User: Which surface does this nanobody cover on its target, an MBG domain-containing protein from Flavobacterium flabelliforme?

Target: STTDALLTVTPKAINVSVVADNKTKVYGDANPVLTAVVTGTVNGDVIDYTLSTTATTTSAVGSYPIAVALGSNPNYTISTTDALLMVTPKAINVS

Starting nanobody: QVQLQESGGGLVQAGGSLRLSCAASGNSSSLDFAGWYRQAPGKEREFVAAINKYDRTGYADSVKGRFTISRDNAKNTVYLQMNSLKPEDTAVYYCASGYFKYWGQGTQVTVSS

Co-folded model of the target and the binder:
Amino acid sequence: STTDALLTVTPKAINVSVVADNKTKVYGDANPVLTAVVTGTVNGDVIDYTLSTTATTTSAVGSYPIAVALGSNPNYTISTTDALLMVTPKAINVS
Amino acid sequence: QVQLQESGGGLVQAGGSLRLSCAASGNSSSLDFAGWYRQAPGKEREFVAAINKYDRTGYADSVKGRFTISRDNAKNTVYLQMNSLKPEDTAVYYCASGYFKYWGQGTQVTVSS
Repeated sequence: STTDALLTVTPKAINVSVVADNKTKVYGDANPVLTAVVTGTVNGDVIDYTLSTTATTTSAVGSYPIAVALGSNPNYTISTTDALLMVTPKAINVS
Repeated sequence: QVQLQESGGGLVQAGGSLRLSCAASGNSSSLDFAGWYRQAPGKEREFVAAINKYDRTGYADSVKGRFTISRDNAKNTVYLQMNSLKPEDTAVYYCASGYFKYWGQGTQVTVSS
């Protein structure tokens, strides 16, 4: 690392993480509201990102991505972590 | 084109353990979303477990706490560790990737009481 000289300030991006939360629903239900935990911001800054999933009300029982998409965040170096939306069976059987 | 090959199935007593392996081959193979499904005789195929490229995992309620999915990127392989096996776990277990696009041929797991 350099220390010092006349260049006492360099721009650097602050490290931030955006970690999407896993979610679950029963087959046939509307998707839950998607959420994420954001860490590492300063000054109360808001990180520009969106969350999406490919699951729909008719998606079969299984696992689907919850993806993080970043917008413009020039003061931060951002890592993202996608999550899973679990679709579970409806409990009613014919008998 | 991706090919998936399961191994590790067999006969085991209730309370026992098995570890299934799913090896992916093909130069463009991806395990970004990999999972295990199972089908017992006379039943529809059901989801068991999934893992993404960040090692986030999801499990069917019937296997939570007993089964663990993991992956080894160097070997392009996904594993299913099955502990505390019950007769109702008896099924053909299928590996899948790409959200049902690629499937293995299945490996039989039989749990005797």

Expert: It covers neighbouring strands and their loops, chiefly target Val61 to Pro65 and Thr81 to Met86, using its CDR loops and framework Phe47. Numbering is sequential along each chain. The structures and binding effects here may be plausible, but they are computed, not measured.

User: In the binder, CDR1 Ser30 has no steady contact, and CDR2 Tyr54 rests on target Thr81 and Asp82. Is Ser30His/Tyr54Asn predicted to strengthen or weaken binding?

Expert: To strengthen it greatly, so this mutant becomes the template. His30 stays free, while Asn54 keeps Thr81 and hydrogen-bonds to the Asp82 backbone. Binder Lys53 gains a salt bridge to Asp82, and Arg56 reaches target Leu84. A compact amide may let the loop settle closer, though neither edit is tested alone.

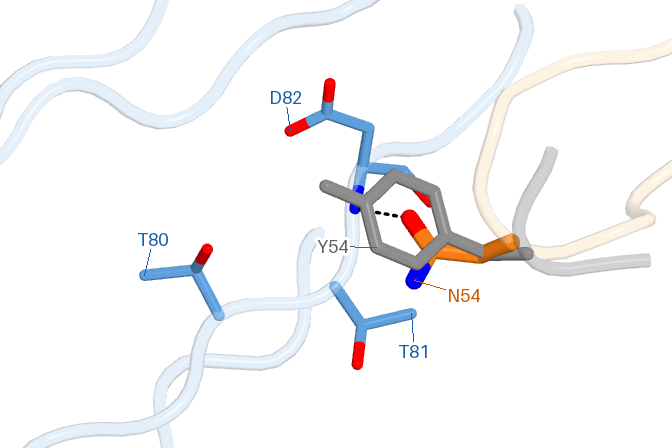
Tyr54Asn beside target Thr80, Thr81 and Asp82, with the old side chain gray, the new orange and the target blue. These views use one predicted model apiece and draw its polar contacts as dashes; the text goes by what most predictions agree on, which may be fewer bonds.

User: CDR2 Thr57 grazes target Leu84, and CDR3 Tyr99 lies against target Pro65. Does Thr57Ala/Tyr99Glu gain or lose predicted affinity?

Expert: It loses affinity in the model. Ala57 still grazes Leu84, and Glu99 touches Pro65 and hydrogen-bonds to target Thr54, but binder Arg56 leaves Leu84. A charge may sit poorly against the nonpolar proline.

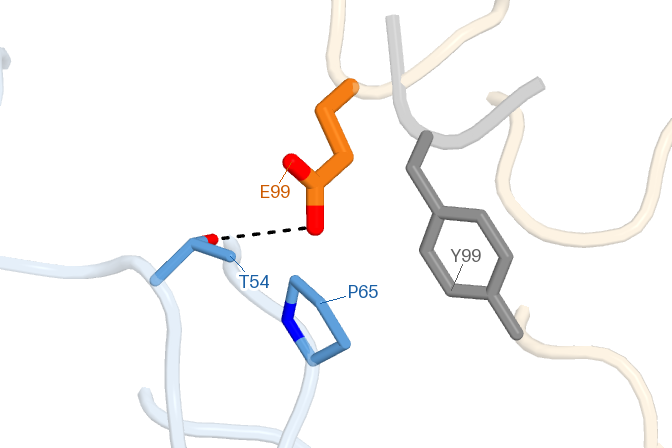
Tyr99Glu with target Thr54 and Pro65.

User: CDR2 Ala50 brushes target Ser63, and Asn54 bonds to the Asp82 backbone. True or false: Ala50Gln/Asn54Ser weakens predicted binding.

Expert: True, severely, and no reliable pose emerges. Glutamine could crowd the interface, or serine could fall short of the backbone.

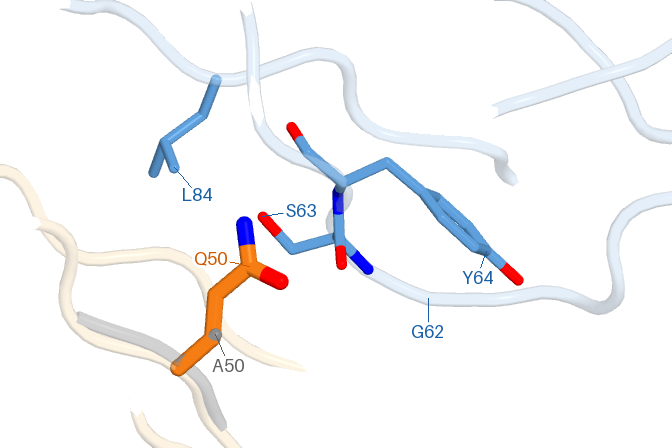
Ala50Gln overlaid on the template's pose, near target Ser63 and Leu84.

User: CDR1 Phe33 covers target Ser63, Tyr64, Pro65 and Leu84. CDR2 Gly58 skims target Leu84 and Met86, and Tyr99 meets Pro65. Characterise the predicted outcome of Phe33Tyr/Gly58Thr/Tyr99Glu.

Expert: Greatly impaired binding. Tyr33 hydrogen-bonds to Asp82 but keeps only Pro65 of its old partners. Thr58 bonds to Ser63 and meets Leu84, Glu99 stays on Pro65, and Arg56 loses Leu84. The new bonds may not repay the lost packing.

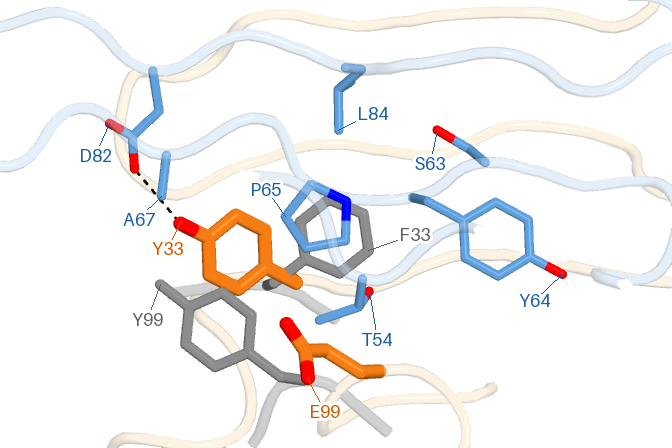
Phe33Tyr/Tyr99Glu with target Ser63, Tyr64, Pro65, Asp82 and Leu84.

User: Asn54 holds the Asp82 backbone, Tyr99 meets Pro65, and CDR3 Phe100 brushes Ser63. Should Asn54Arg/Tyr99Asn/Phe100Asn strengthen or weaken binding?

Expert: It is predicted to weaken it sharply, with no dependable pose. Arginine may be too long for that backbone bond, and CDR3 loses nonpolar surface.

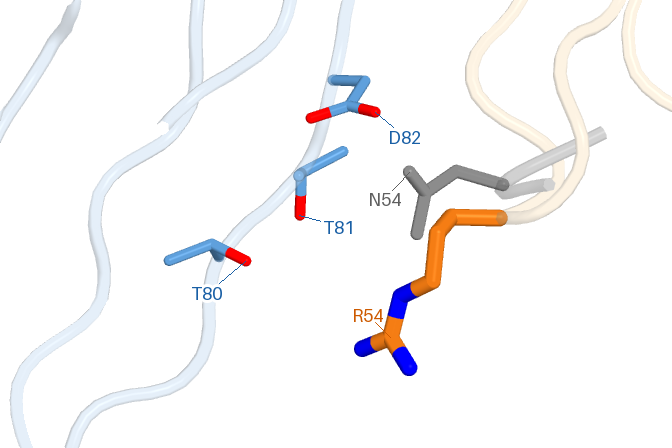
Asn54Arg with target Thr80, Thr81 and Asp82.

User: Phe33 and Tyr99 share Pro65, while Asn54 touches Thr81 and Asp82. Tell me whether Phe33Leu/Asn54Glu/Tyr99Asn gains or loses affinity.

Expert: Predicted affinity falls steeply, and the pose is uncertain. Target Asp82 might repel Glu54, while the other edits shrink the cover over Pro65.

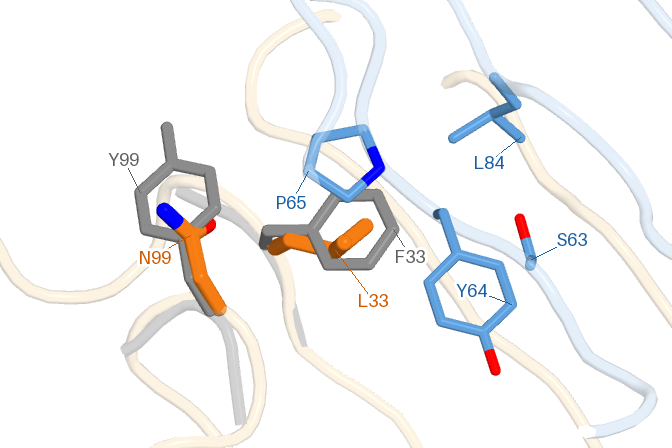
Phe33Leu/Tyr99Asn overlaid on the template's pose, near target Tyr64, Pro65 and Leu84.

User: CDR1 Ser28 has no lasting contact, and Thr57 grazes Leu84. True or false: Ser28Ile/Thr57Ala weakens binding.

Expert: False; predicted binding barely shifts, and the template stays. Ile28 is free and Ala57 still grazes Leu84. This suggests Glu99 causes the Thr57Ala/Tyr99Glu loss.

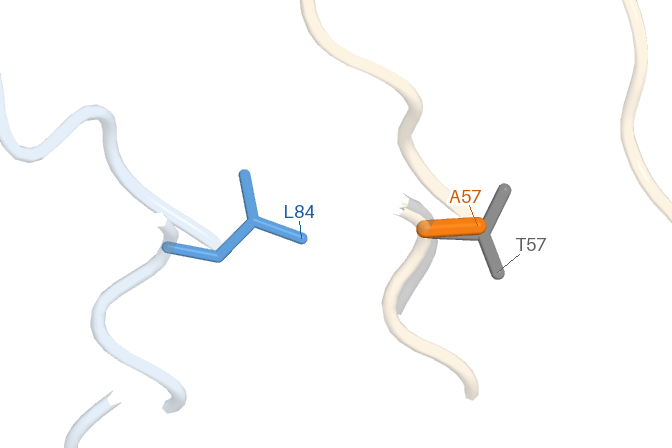
Thr57Ala with target Leu84.

User: Phe33 spans Ser63 to Pro65 and Leu84, and CDR2 Tyr59 lightly touches Met86. Characterise Phe33Leu/Tyr59Phe.

Expert: Heavily impaired binding is predicted, without a trustworthy pose. Leucine may not span the ring's patch, although losing the Tyr59 hydroxyl could also matter.

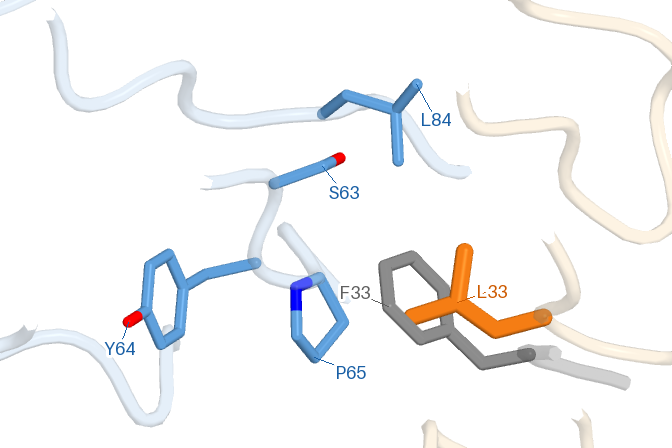
Phe33Leu with target Ser63, Tyr64, Pro65 and Leu84.

User: Phe33 and Tyr99 both contact Pro65, and Tyr59 skims Met86. Is Phe33Pro/Tyr59Ala/Tyr99Ile predicted to strengthen or weaken binding?

Expert: To weaken it greatly, leaving the placement unresolved. Aromatic surface is lost, and proline may distort the binder's backbone.

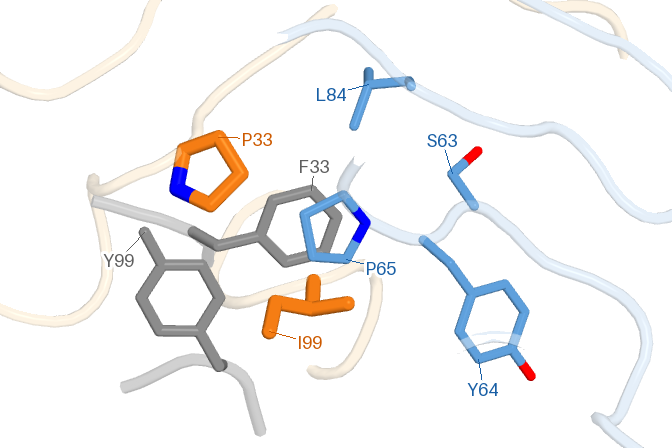
Phe33Pro/Tyr99Ile with target Ser63, Tyr64, Pro65 and Leu84.

User: CDR2 Lys53 pairs with Asp82, while Tyr59 and Phe100 just reach Met86 and Ser63, respectively. Does Lys53Thr/Tyr59His/Phe100Trp gain or lose affinity?

Expert: It loses much of its predicted affinity and has no clear pose. Threonine cannot form the salt bridge, and tryptophan may be too bulky.

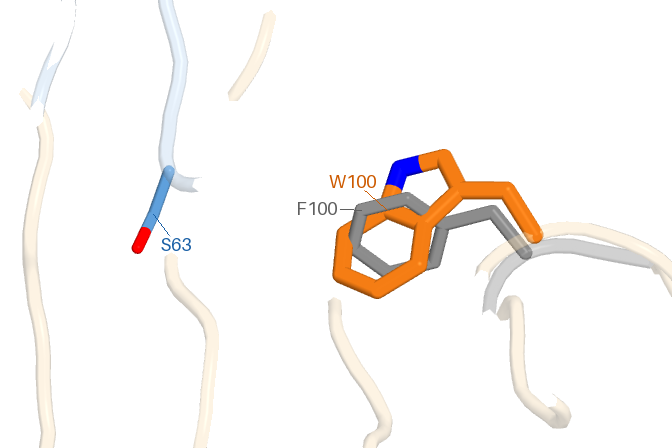
Phe100Trp overlaid on the template's pose, near target Ser63.

User: CDR2 Asn52 and Arg56 both touch Leu84 and bond to the Asp82 backbone, and Arg56 also bonds to target Ala20's backbone. True or false: Asn52Ala/Arg56Lys weakens binding.

Expert: True, it is predicted to be far weaker, with no credible pose. Alanine lacks the amide, and lysine keeps the charge but probably cannot bridge strands as arginine's broad tip does.

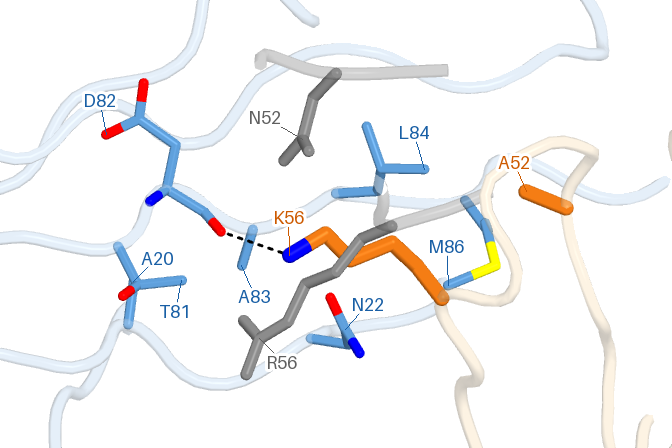
Asn52Ala/Arg56Lys with target Ala20, Asp82 and Leu84.

User: Gly58 skims Leu84 and Met86, Tyr59 skims Met86, and Phe100 brushes Ser63. Characterise Gly58Trp/Tyr59Phe/Phe100Val.

Expert: Severely impaired binding in the model, which cannot place it reliably. Tryptophan may overfill the space beside glycine.

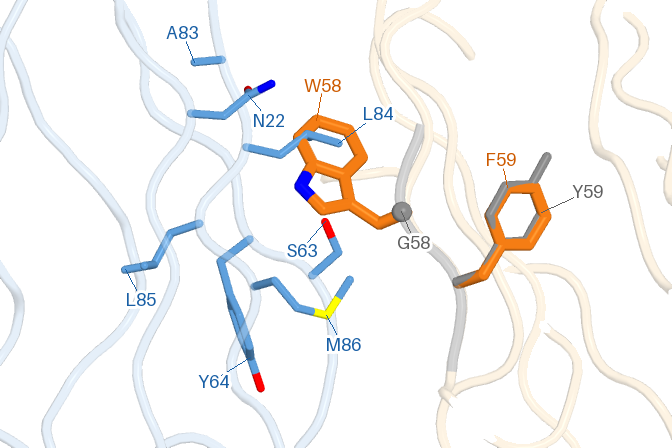
Gly58Trp/Tyr59Phe overlaid on the template's pose, near target Ser63, Leu84 and Met86.

User: Ser28 is free, and Gly58 only skims Leu84 and Met86. Is Ser28Ile/Gly58Asp predicted to strengthen or weaken binding?

Expert: To strengthen it, and both edits enter the template. Asp58 hydrogen-bonds to Ser63 and nestles against Leu84 and Met86. Ile28 remains free and appeared in the neutral mutant, so Asp58 is the likelier cause. Thr58 also bonded to Ser63, but its companion edits may have masked any benefit.

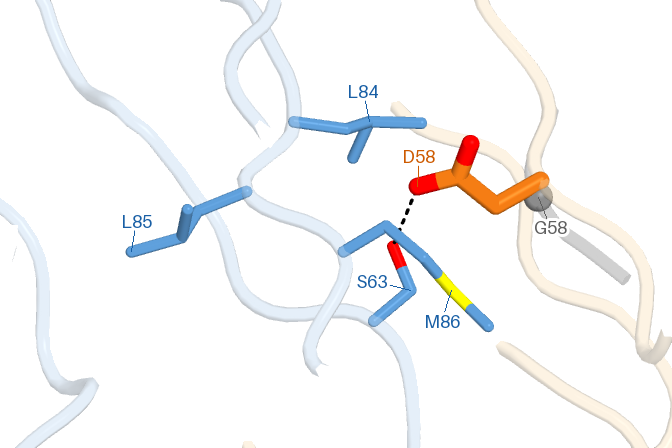
Gly58Asp with target Ser63, Leu84 and Met86.

User: Phe33 covers the Pro65 patch, Asn52 bonds to the Asp82 backbone, and Thr57 grazes Leu84. Does Phe33Leu/Asn52Leu/Thr57Ala gain or lose affinity?

Expert: A large loss is predicted, with no settled pose. Ala57 was tolerated earlier, which points toward the missing ring or amide.

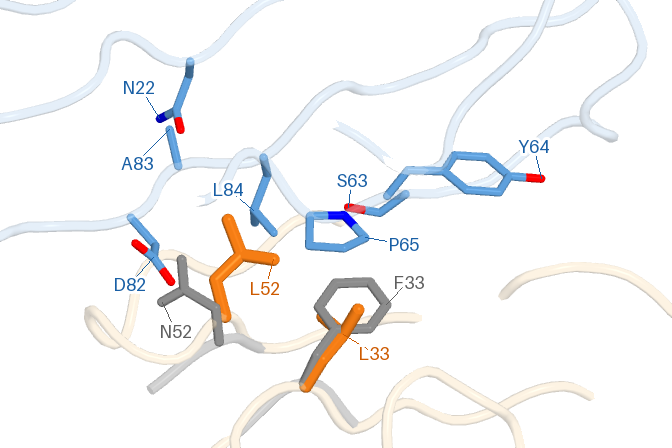
Phe33Leu/Asn52Leu overlaid on the template's pose, near target Pro65, Asp82 and Leu84.

User: Asn54 bonds to the Asp82 backbone and Asp58 to Ser63. True or false: Asn54Tyr/Asp58Gly weakens binding.

Expert: True, predicted binding drops sharply and the pose becomes unreliable. Both reversions remove hydrogen-bonding partners, though the starting design docks with these same residues, so contacts explain this only partly.

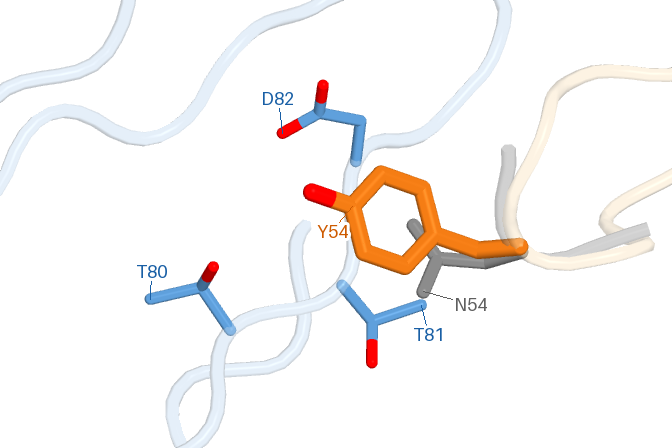
Asn54Tyr with target Thr80, Thr81 and Asp82.

User: Asn52 and Asn54 share the Asp82 backbone, and Asp58 holds Ser63. Characterise Asn52Asp/Asn54Tyr/Asp58Gly.

Expert: Greatly impaired predicted binding, again without a firm pose. The reversions already lose heavily together, so this says little about Asp52.

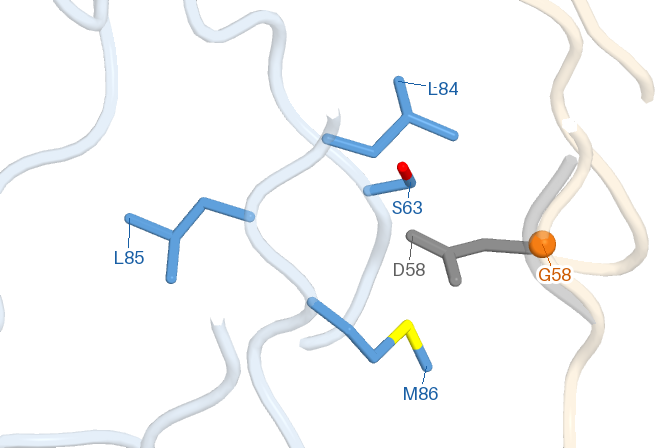
Asp58Gly overlaid on the template's pose, near target Ser63, Leu84 and Met86.

User: Asn52 bonds to the Asp82 backbone, Arg56 links Ala20 and Asp82 while touching Thr81 and Leu84, and Tyr99 meets Pro65. Should Asn52Gln/Arg56Thr/Tyr99Arg strengthen or weaken binding?

Expert: It is expected to weaken it drastically, and its position is undetermined. Glutamine may overshoot, threonine lacks arginine's reach, and Arg99 brings charge near Pro65.

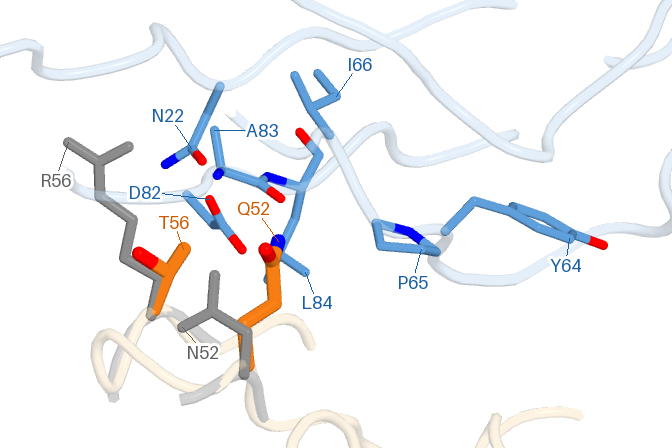
Asn52Gln/Arg56Thr overlaid on the template's pose, near target Pro65, Asp82 and Leu84.

User: Asn52 bonds to the Asp82 backbone and Asp58 to Ser63, and both touch Leu84. Does Asn52Asp/Asp58Gly gain or lose affinity?

Expert: It loses heavily in the prediction, with no convincing pose. Gly58 was workable in earlier templates, so suspicion falls on Asp52, which lacks the amide's hydrogen-bond donor and may be repelled by Asp82.

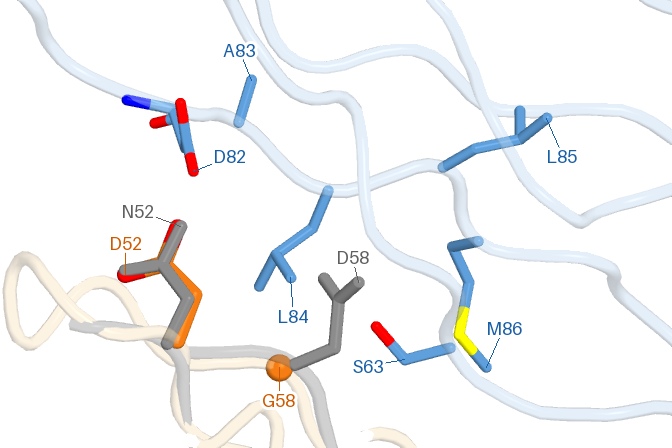
Asn52Asp/Asp58Gly overlaid on the template's pose, near target Ser63, Asp82 and Leu84.

User: Thr57 grazes Leu84, Tyr99 meets Pro65, and Phe100 now rests on Tyr64. True or false: Thr57Val/Tyr99Val/Phe100Leu weakens binding.

Expert: False, it is predicted to bind more strongly and becomes the template. Val99 fits against target Thr54 and Pro65, and Val57 still grazes Leu84. Leu100 has no steady contact, and Arg56 leaves Thr81. Valine may suit this spot better than charged Glu99, which reached the same residues, but no edit is isolated.

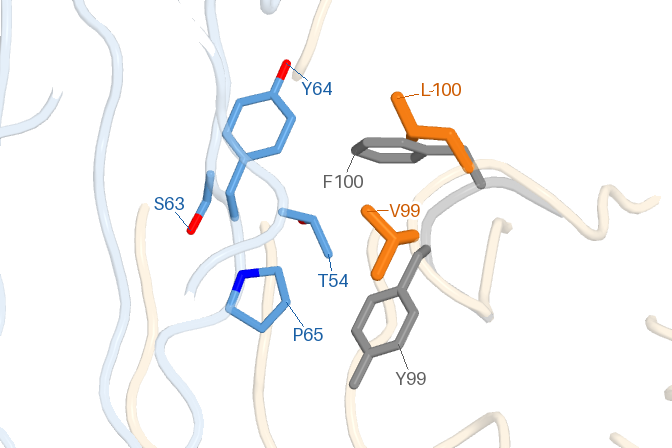
Tyr99Val/Phe100Leu with target Thr54, Ser63, Tyr64 and Pro65.

User: Which design is best overall, and what does this target want?

Expert: That last template, which carries Ser28Ile/Ser30His/Tyr54Asn/Thr57Val/Gly58Asp/Tyr99Val/Phe100Leu. It has a confidently modelled interface and far better predicted binding than the start.

Final nanobody: QVQLQESGGGLVQAGGSLRLSCAASGNISHLDFAGWYRQAPGKEREFVAAINKNDRVDYADSVKGRFTISRDNAKNTVYLQMNSLKPEDTAVYYCASGVLKYWGQGTQVTVSS

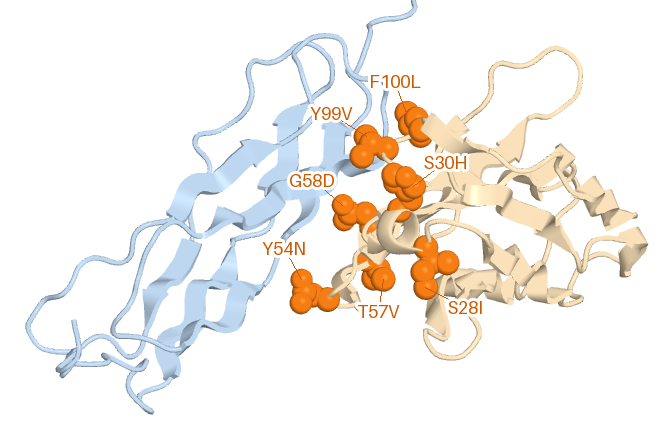
The final complex, with the target pale blue, the binder pale orange and side chains that differ from the start as orange spheres.

The predictions favor aromatic cover on the target's strands: binder Phe33 over Ser63 to Pro65 and Leu84, and the never-edited Phe47 over Gly62, Ser63 and Met86. Around target Asp82, they favor short amides at binder 52 and 54 for its backbone, Lys53 for its charge, and Arg56 to bridge to Ala20. Binder Asp58 suits target Ser63, and a small nonpolar Val99 suits target Thr54 and Pro65. Binder positions 28, 30 and 57 contribute little direct contact.

The predictions argue against replacing Phe33, disturbing the CDR2 residues around Asp82, adding much bulk at binder 50 or 58, or putting charge at binder 99. Every mutant combines edits, so these preferences for single positions remain inferences.